Client: The target is a HEPN domain-containing protein from Chryseobacterium: MANSLDHAKHNHTLCKNLRDGNIFYDWCVTTAFYSALHYVNLKILPCKISQDTITNIKEAQQKLNSPTLHDTRLKLVKLQCDTIAKQYRWLKDHAHNARYVTYKIPVGNADKAIDFLNKIAKYCTTK

The starting nanobody, numbered sequentially along its chain, is: QVQLVESGGGLVQPGRSLRLSCAASGYTFIINFMAWYRQAPGKQRELVASIFQEDITKYADSVKGRFTISRDNGKNTVYLQMNSLKPEDTAVYYCNVNGLNYWGQGTQVTVSS

A model of the two together, with the target as the first chain:
């Protein structure tokens, strides 16, 4: 069974492979976000909300009255991992744009996504 | 060592449908990204459709609404359902996994009167 670190690393490697192909800049942003999502799970769960120990993101969503799982995770990152919260938010917002609203993603955004992913990975895998 | 086998191509009349399959074997990694490319004679290979995880998909503008990419969660097989085929869809179709430089022989699709 793959754990969150395994998922984070697999998507991290996928993001790099797609960047090296020089064609998939939109998917670089998307895969970087999903890699970062799994990295931050290492830090934000389990957590305590109003004296309750919360072990999964759906339970956190209910306790925080948050509209989506992605918004819930961002809230937890802001509360518990403020150092990388801006990078995580950037990835979340631009993964959405790359998927739905942007016709062409410039290489600079793909490179920024990788840079932010590397910073988040370092934060989440070191003390 | 990674082997990709595309199948399901053929000669069809315009407006008809084909379903392509690609089976991946010989790998030791998790496959999270699959894509279909096509290459017509004298042209560059172009991306047709891609799928990330189980359900995040993107399509070339020329095939949106006509083609559907999907994957079998129990197997590392990717499909391309091609409806309303046009002569300009004529090409050799290739699959790709995880953006890696492994390619099979492809499967020929020919749309002709």
């Amino acid at each position: 069974m793959a754990n969150s670190l395994d998922h984070a690393k697999h998507n991290h490697t996928l993001c790099k492979n797609l960047r090296d192909g020089n064609i998939f800049y939109d998917w670089c942003v998307t895969t970087a976000f999903y890699s970062a999502l799994h990295y931050v799970n290492l830090k934000i769960l389990p957590c305590k909300i109003s004296q309750d120990t919360i072990t999964n993101i759906k339970e956190a969503q209910q306790k925080l009255n948050s509209p989506t799982l992605h918004d819930t995770r961002l809230k937890l990152v802001k509360l518990q991992c403020d150092t990388i919260a801006k990078q995580y938010r950037w990835l979340k917002d631009h993964a959405h744009n790359a998927r739905y609203v942007t016709y062409k993603i410039p290489v600079g955004n793909a490179d920024k996504a990788i840079d932010f992913l590397n910073k988040i990975a370092k934060y989440c895998t070191t003390k | 060592q990674v082997q990709l086998v595309e199948s399901g191509g053929g000669l069809v009349q315009p407006g008809r449908s084909l379903r392509l399959s690609c089976a991946a074997s010989g790998y030791t990694f998790i496959i999270n990204f699959m894509a279909w490319y096509r290459q017509a004679p004298g042209k560059q290979r172009e991306l047709v459709a891609s799928i990330f995880q189980e359900d995040i998909t993107k399509y070339a503008d020329s095939v949106k609404g006509r083609f559907t990419i999907s994957r079998d969660n129990g197997k590392n097989t990717v499909y391309l359902q091609m409806n309303s085929l046009k002569p300009e869809d004529t090409a050799v179709y290739y699959c790709n996994v995880n953006g890696l430089n492994y390619w099979g022989q492809g499967t020929q699709v020919t749309v002709s009167s």

Consultant: All structures and binding changes here are computational predictions, not observations.

Client: Gain, loss or no change from I56E/K58V?

Consultant: A large predicted loss, with no reliable pose. In the binder's CDR2, I56 lies against the target's W27, Y34 and R99, while K58 touches W27, forms a salt bridge with D26 and hydrogen-bonds to the backbone of A98. Valine cannot make those polar bonds, and glutamate puts charge beside aromatic rings. Either could be responsible.

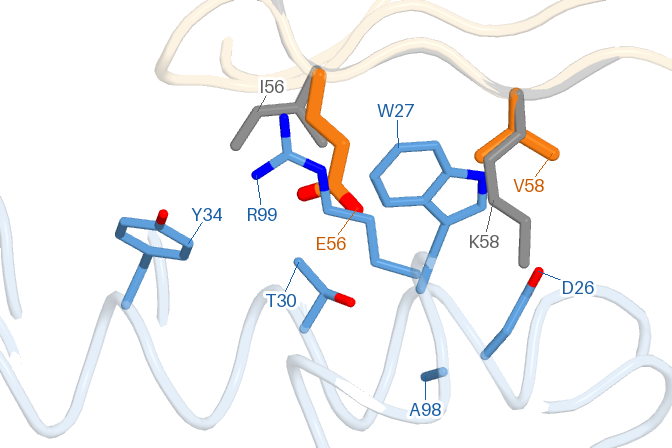
I56E/K58V laid onto the parent's pose near target D26, W27, Y34, A98 and R99, with old side chains gray, new ones orange and target residues blue. Here and below, any dashes link polar atoms that lie close in one sampled model; the text goes by what most predictions agree on, which may be fewer bonds.

Client: Does F33L/L100A give the target a stronger partner than the parent?

Consultant: No, a much weaker one is predicted, and its placement is uncertain. The binder's F33, in CDR1, covers a hydrophobic patch of target L14, L18, F24 and W27, and L100 in CDR3 rests on target N17. Both side chains shrink, probably sacrificing packing, but their effects cannot be separated.

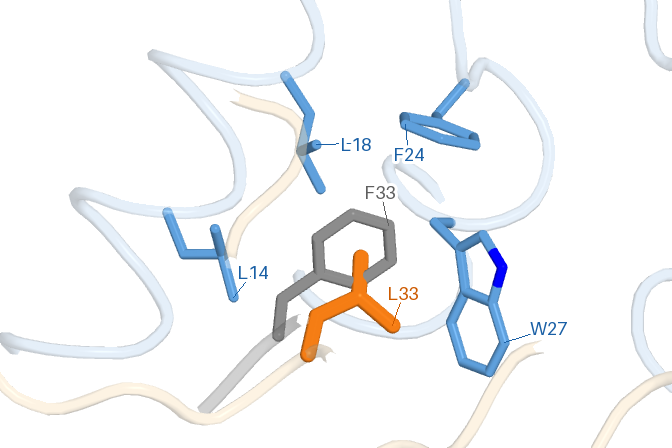
F33L beside target L14, L18, F24 and W27.

Client: Explain briefly how I30M/I56L changes binding.

Consultant: It boosts predicted binding, so this variant becomes the parent. In CDR1, I30 touches the target's H10, and the longer, flexible methionine reaches H7 too. L56 keeps isoleucine's partners, target W27, Y34 and R99, with a differently branched hydrophobic side chain. The binder's L100 loses its packing against N17. Neither mutation can take the credit from this comparison.

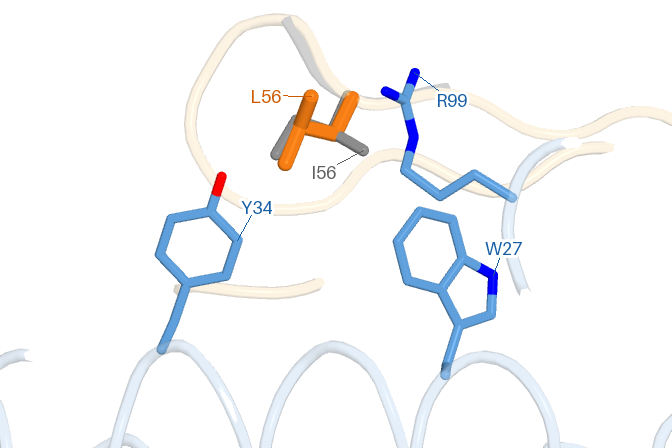
I56L beside target W27, Y34 and R99.

Client: What does F52I do to the strength of the complex?

Consultant: It weakens it greatly in the prediction, leaving no dependable pose. The binder's F52, in CDR2, spreads across target L14, W27, T30, T31 and Y34, all on helices. Isoleucine is also hydrophobic, so the likely problem is losing the ring's size and flat shape.

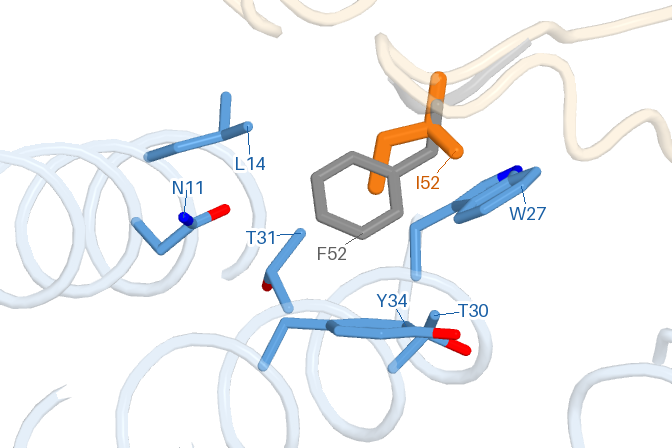
F52I among target N11, L14, W27, T30, T31 and Y34.

Client: Is G99A an upgrade or a downgrade?

Consultant: A predicted upgrade, and it is carried forward. Glycine at this CDR3 position only grazes the target's N17 and L18, whereas alanine sits against both. The added methyl probably fills a small gap, and it may also steady the loop.

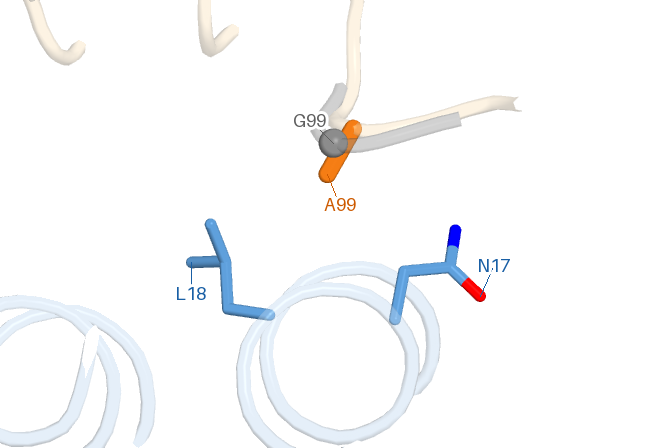
G99A beside target N17 and L18.

Client: Gain, loss or no change from F29G?

Consultant: A predicted gain, which joins the parent. Neither residue at this CDR1 position keeps steady contact with the target. Elsewhere, the binder's N32 gains a hydrogen bond to target H10, and its N98 loses packing on target L14. Glycine may let CDR1 settle differently, though the contacts do not establish the cause.

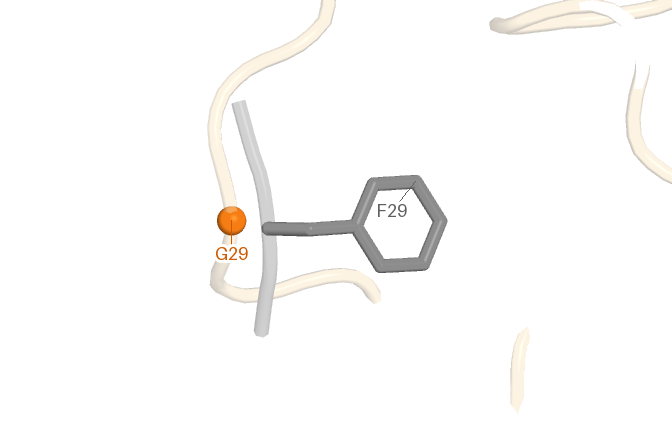
F29G, with no target residue close enough to be drawn.

Client: Does F52P make a stronger partner for the target?

Consultant: No, a far weaker one, according to the prediction, with no trustworthy pose. Proline's small ring cannot span the target surface from L14 to Y34 as phenylalanine does, and its constrained backbone may distort CDR2.

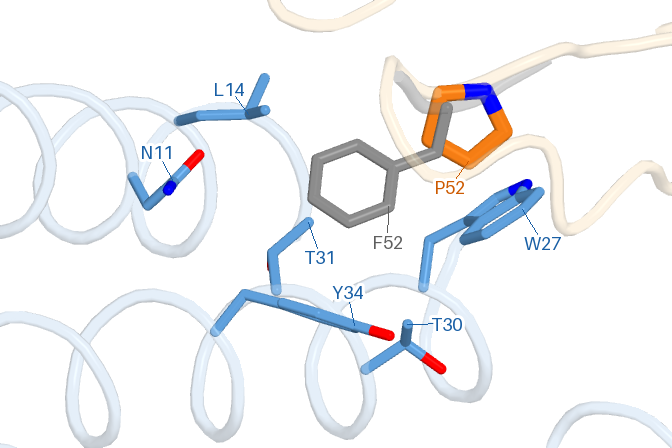
F52P laid onto the parent's pose near target L14, W27, T30, T31 and Y34.

Client: How does F52E/T57D change binding?

Consultant: It erodes predicted binding severely, and the docking becomes uncertain. Glutamate puts a charge where the binder's ring meets target L14, W27 and Y34, which is probably costly. Aspartate adds another in CDR2, where T57 only brushes W27. The earlier losses make position 52 a suspect, without clearing T57D.

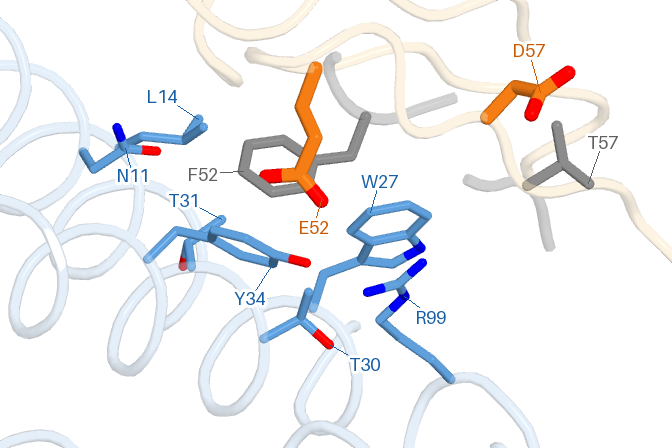
F52E/T57D near target L14, W27, T30, T31, Y34 and R99.

Client: What does M30I do to the strength of the complex?

Consultant: Nothing notable is predicted, so the parent keeps methionine. Isoleucine now touches both H7 and H10 of the target, just as methionine does. This reversal hints that I56L drove the earlier paired gain, although the binder has changed since then.

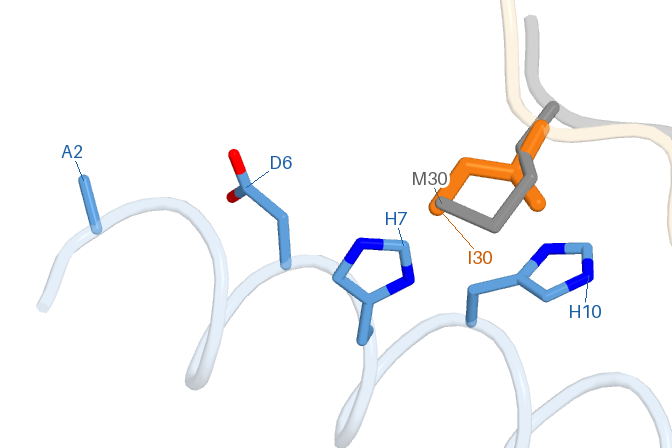
M30I near target A2, D6, H7 and H10.

Client: Is F52L/L100I an upgrade or a downgrade?

Consultant: A large predicted downgrade. The binder's L52 still meets target W27, T31 and Y34, but lets go of L14 and T30. At binder position 100, either side chain only skims target N17. The reduced coverage at 52 is the likelier cause, though this pair does not isolate it.

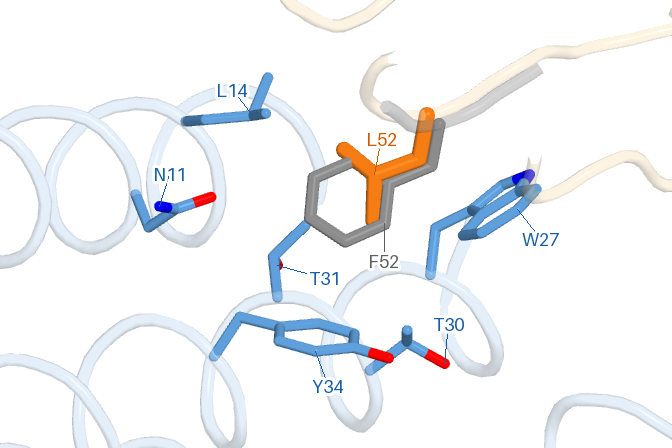
F52L among target L14, W27, T30, T31 and Y34.

Client: Gain, loss or no change from F33V/T57D?

Consultant: A large predicted loss, without a credible pose. Valine is probably too short to cover the target's L14, L18, F24 and W27 as the binder's F33 does. T57D again brings a charge near W27, so the blame cannot be assigned.

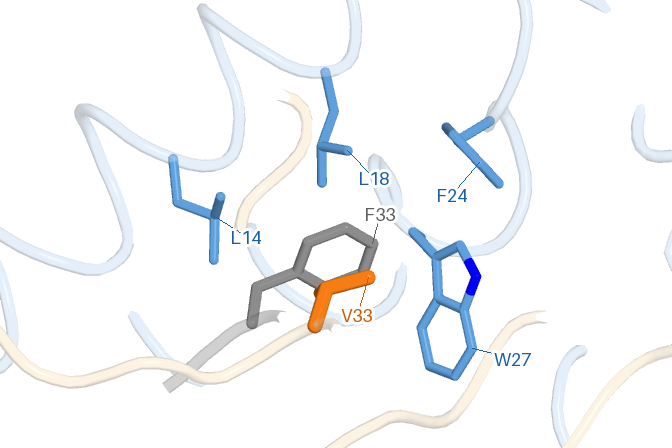
F33V beside target L14, L18, F24 and W27.

Client: Does the target get a stronger partner from M30R/A99S?

Consultant: No, the prediction is a much weaker one. The binder's R30 keeps contact with target H7 and H10 and adds a backbone hydrogen bond with H10, while S99 stays against N17 and L18. Binder F52 picks up target N11, but N32 loses its bond to H10. These modest shifts hardly explain the drop; placing polar groups at either previously nonpolar position may be costly.

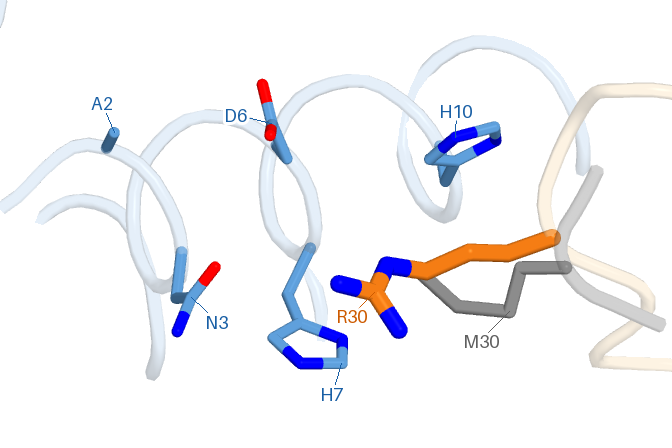
M30R near target A2, N3, D6, H7 and H10.

Client: Explain briefly how K58Y/N98S changes binding.

Consultant: It sharply erodes predicted binding, and no pose is convincing. Tyrosine lacks the positive charge that pairs the binder's K58 with target D26, and may also forfeit the bond to the backbone of target A98. The binder's N98, in CDR3, only lightly touches target H10, L14 and N17, so it seems to have less to lose.

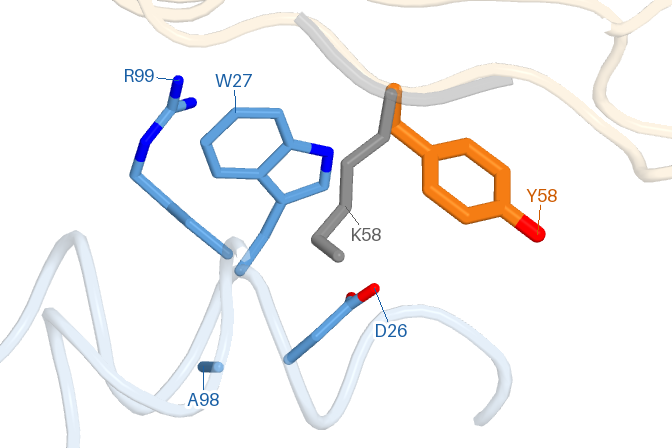
K58Y laid onto the parent's pose near target D26, W27, A98 and R99.

Client: What does N98S alone do to the complex?

Consultant: It weakens it in the prediction, though less than the pair does, suggesting that K58Y adds its own harm. The binder's S98 gains a backbone hydrogen bond with target N17, and M30 gains one with H10. Binder F52 reaches N11, while N32 trades its hydrogen bond to H10 for packing. That lost bond may matter, but the contacts give no clear explanation.

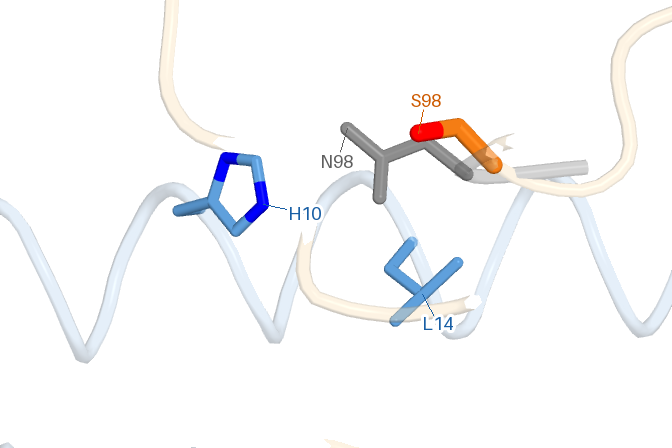
N98S near target H10 and L14.

Client: For binding, is F52L/A99M an upgrade or a downgrade?

Consultant: A steep predicted downgrade. The binder's L52 holds target W27, T30, T31 and Y34 but again misses L14. Its M99 keeps N17 and L18 and extends to F24, in a target loop. The extra reach does not rescue the variant, and methionine's bulk could itself be a burden.

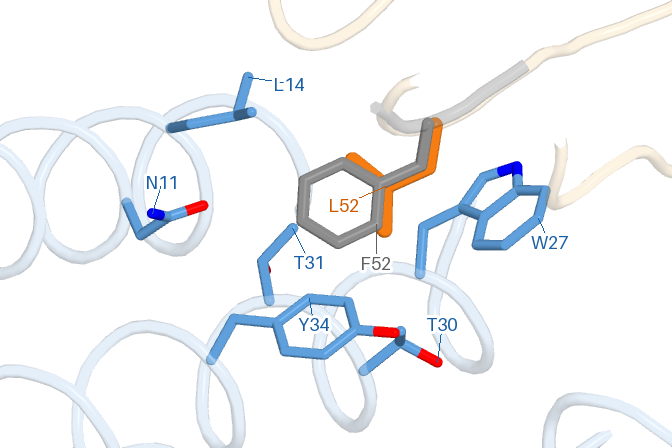
F52L beside target L14, W27, T30, T31 and Y34.

Client: Gain, loss or no change from F33A/T57D?

Consultant: A large predicted loss, with the binder's position unresolved. Alanine removes the ring that covers target L14, L18, F24 and W27, probably leaving a hollow. T57D, beside target W27, again prevents a clean reading of position 33.

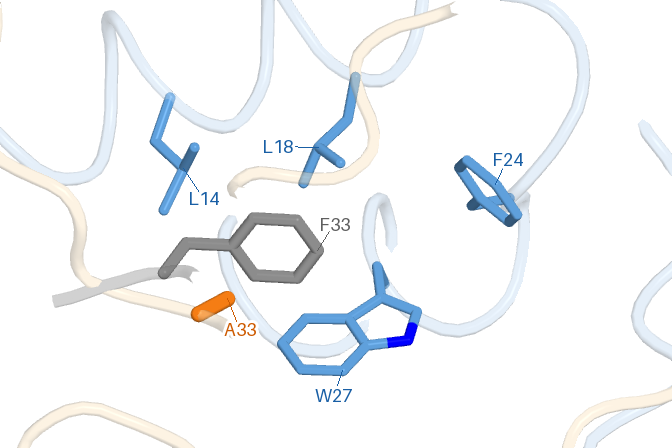
F33A beside target L14, L18, F24 and W27.

Client: Does A99W offer the target a stronger partner than the parent?

Consultant: No, a far weaker one is expected. Tryptophan leaves target N17 and lies against L14, L18, F24, W27 and T31, and the pose shifts. The binder's F33 loses L14 and L18, and N32 loses its hydrogen bond to N11. New contacts from binder N32 to L14, and a backbone hydrogen bond between M30 and H10, do not compensate. The bulky ring seems to compete for F33's patch.

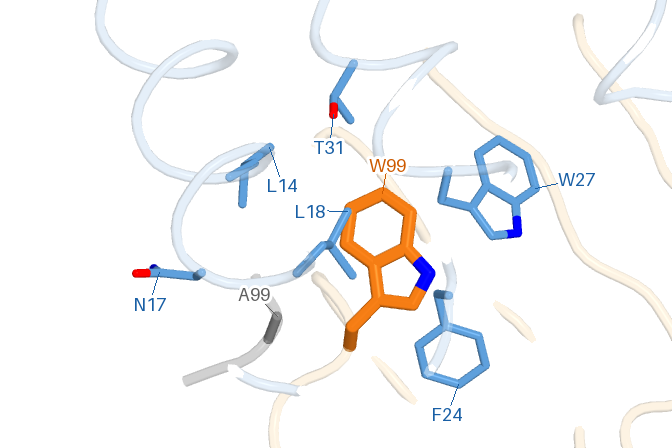
A99W among target L14, N17, L18, F24, W27 and T31.

Client: Briefly, how does M30L change binding?

Consultant: It leaves predicted binding about as it is, and methionine stays. Leucine keeps the target's H10 but gives up H7, which suggests that touching H7 adds little.

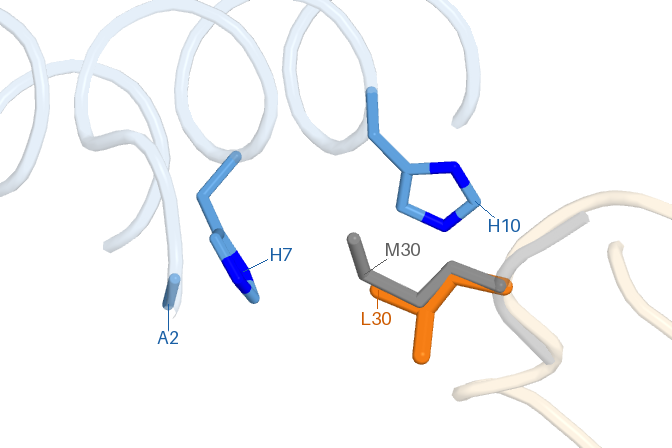
M30L near target A2, H7 and H10.

Client: What does F52I do to the complex in the current parent?

Consultant: It greatly weakens predicted binding, this time with a pose to inspect. Isoleucine retains target W27 and T31 but loses L14, T30 and Y34. The binder's Q53 leaves Y34 and hydrogen-bonds to N11, while N32 loses its own bond to N11 and packs against H10. The smaller side chain apparently cannot span this surface, and its neighbors rearrange.

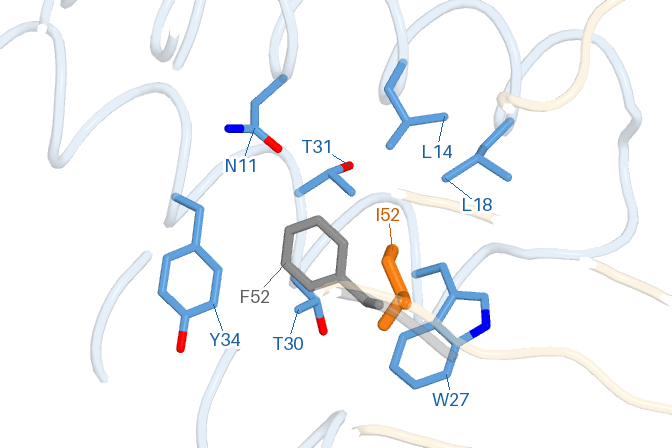
F52I among target N11, L14, L18, W27, T30, T31 and Y34.

Client: Which design is best overall?

Consultant: The one carrying F29G/I30M/I56L/G99A. It is predicted to bind far better than the starting nanobody, with a confidently modelled interface: QVQLVESGGGLVQPGRSLRLSCAASGYTGMINFMAWYRQAPGKQRELVASIFQEDLTKYADSVKGRFTISRDNGKNTVYLQMNSLKPEDTAVYYCNVNALNYWGQGTQVTVSS

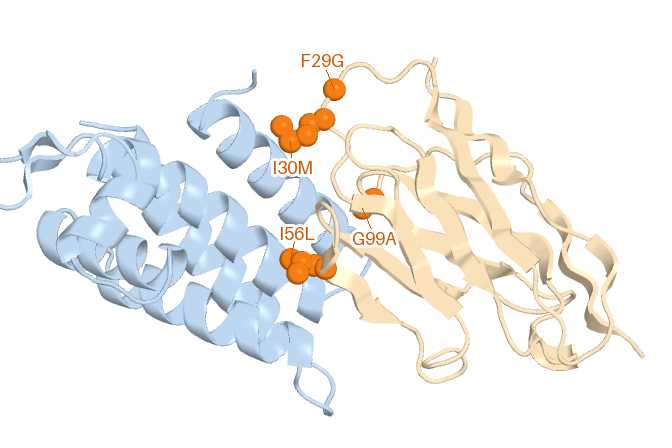
The final complex, with the target pale blue, the binder pale orange and side chains that differ from the start as orange spheres.

Client: What does this target want from a binder?

Consultant: The predictions favor aromatic coverage of the surface around the target's L14 and W27. The binder's F52 has the clearest support, since isoleucine or proline alone is very costly. F33, which also covers target L18 and F24, and K58, whose positive charge meets target D26, look important too, though they are only changed alongside other mutations.

Around that core, the favored binder has a hydrophobic L56 against target W27 and R99, a small nonpolar A99 against N17 and L18, and glycine at 29. Methionine, isoleucine and leucine serve about equally at 30. Binder N32 hydrogen-bonds to target H10 and N11, and S50 to W27, while framework L47 meets F24 and Q53 meets Y34; these positions are untested.

The predictions argue against shrinking either phenylalanine, removing K58's charge, crowding position 99 or swapping N98 for serine. Acidic residues at binder positions 52, 56 and 57 also warrant caution, although they appear only in paired mutations.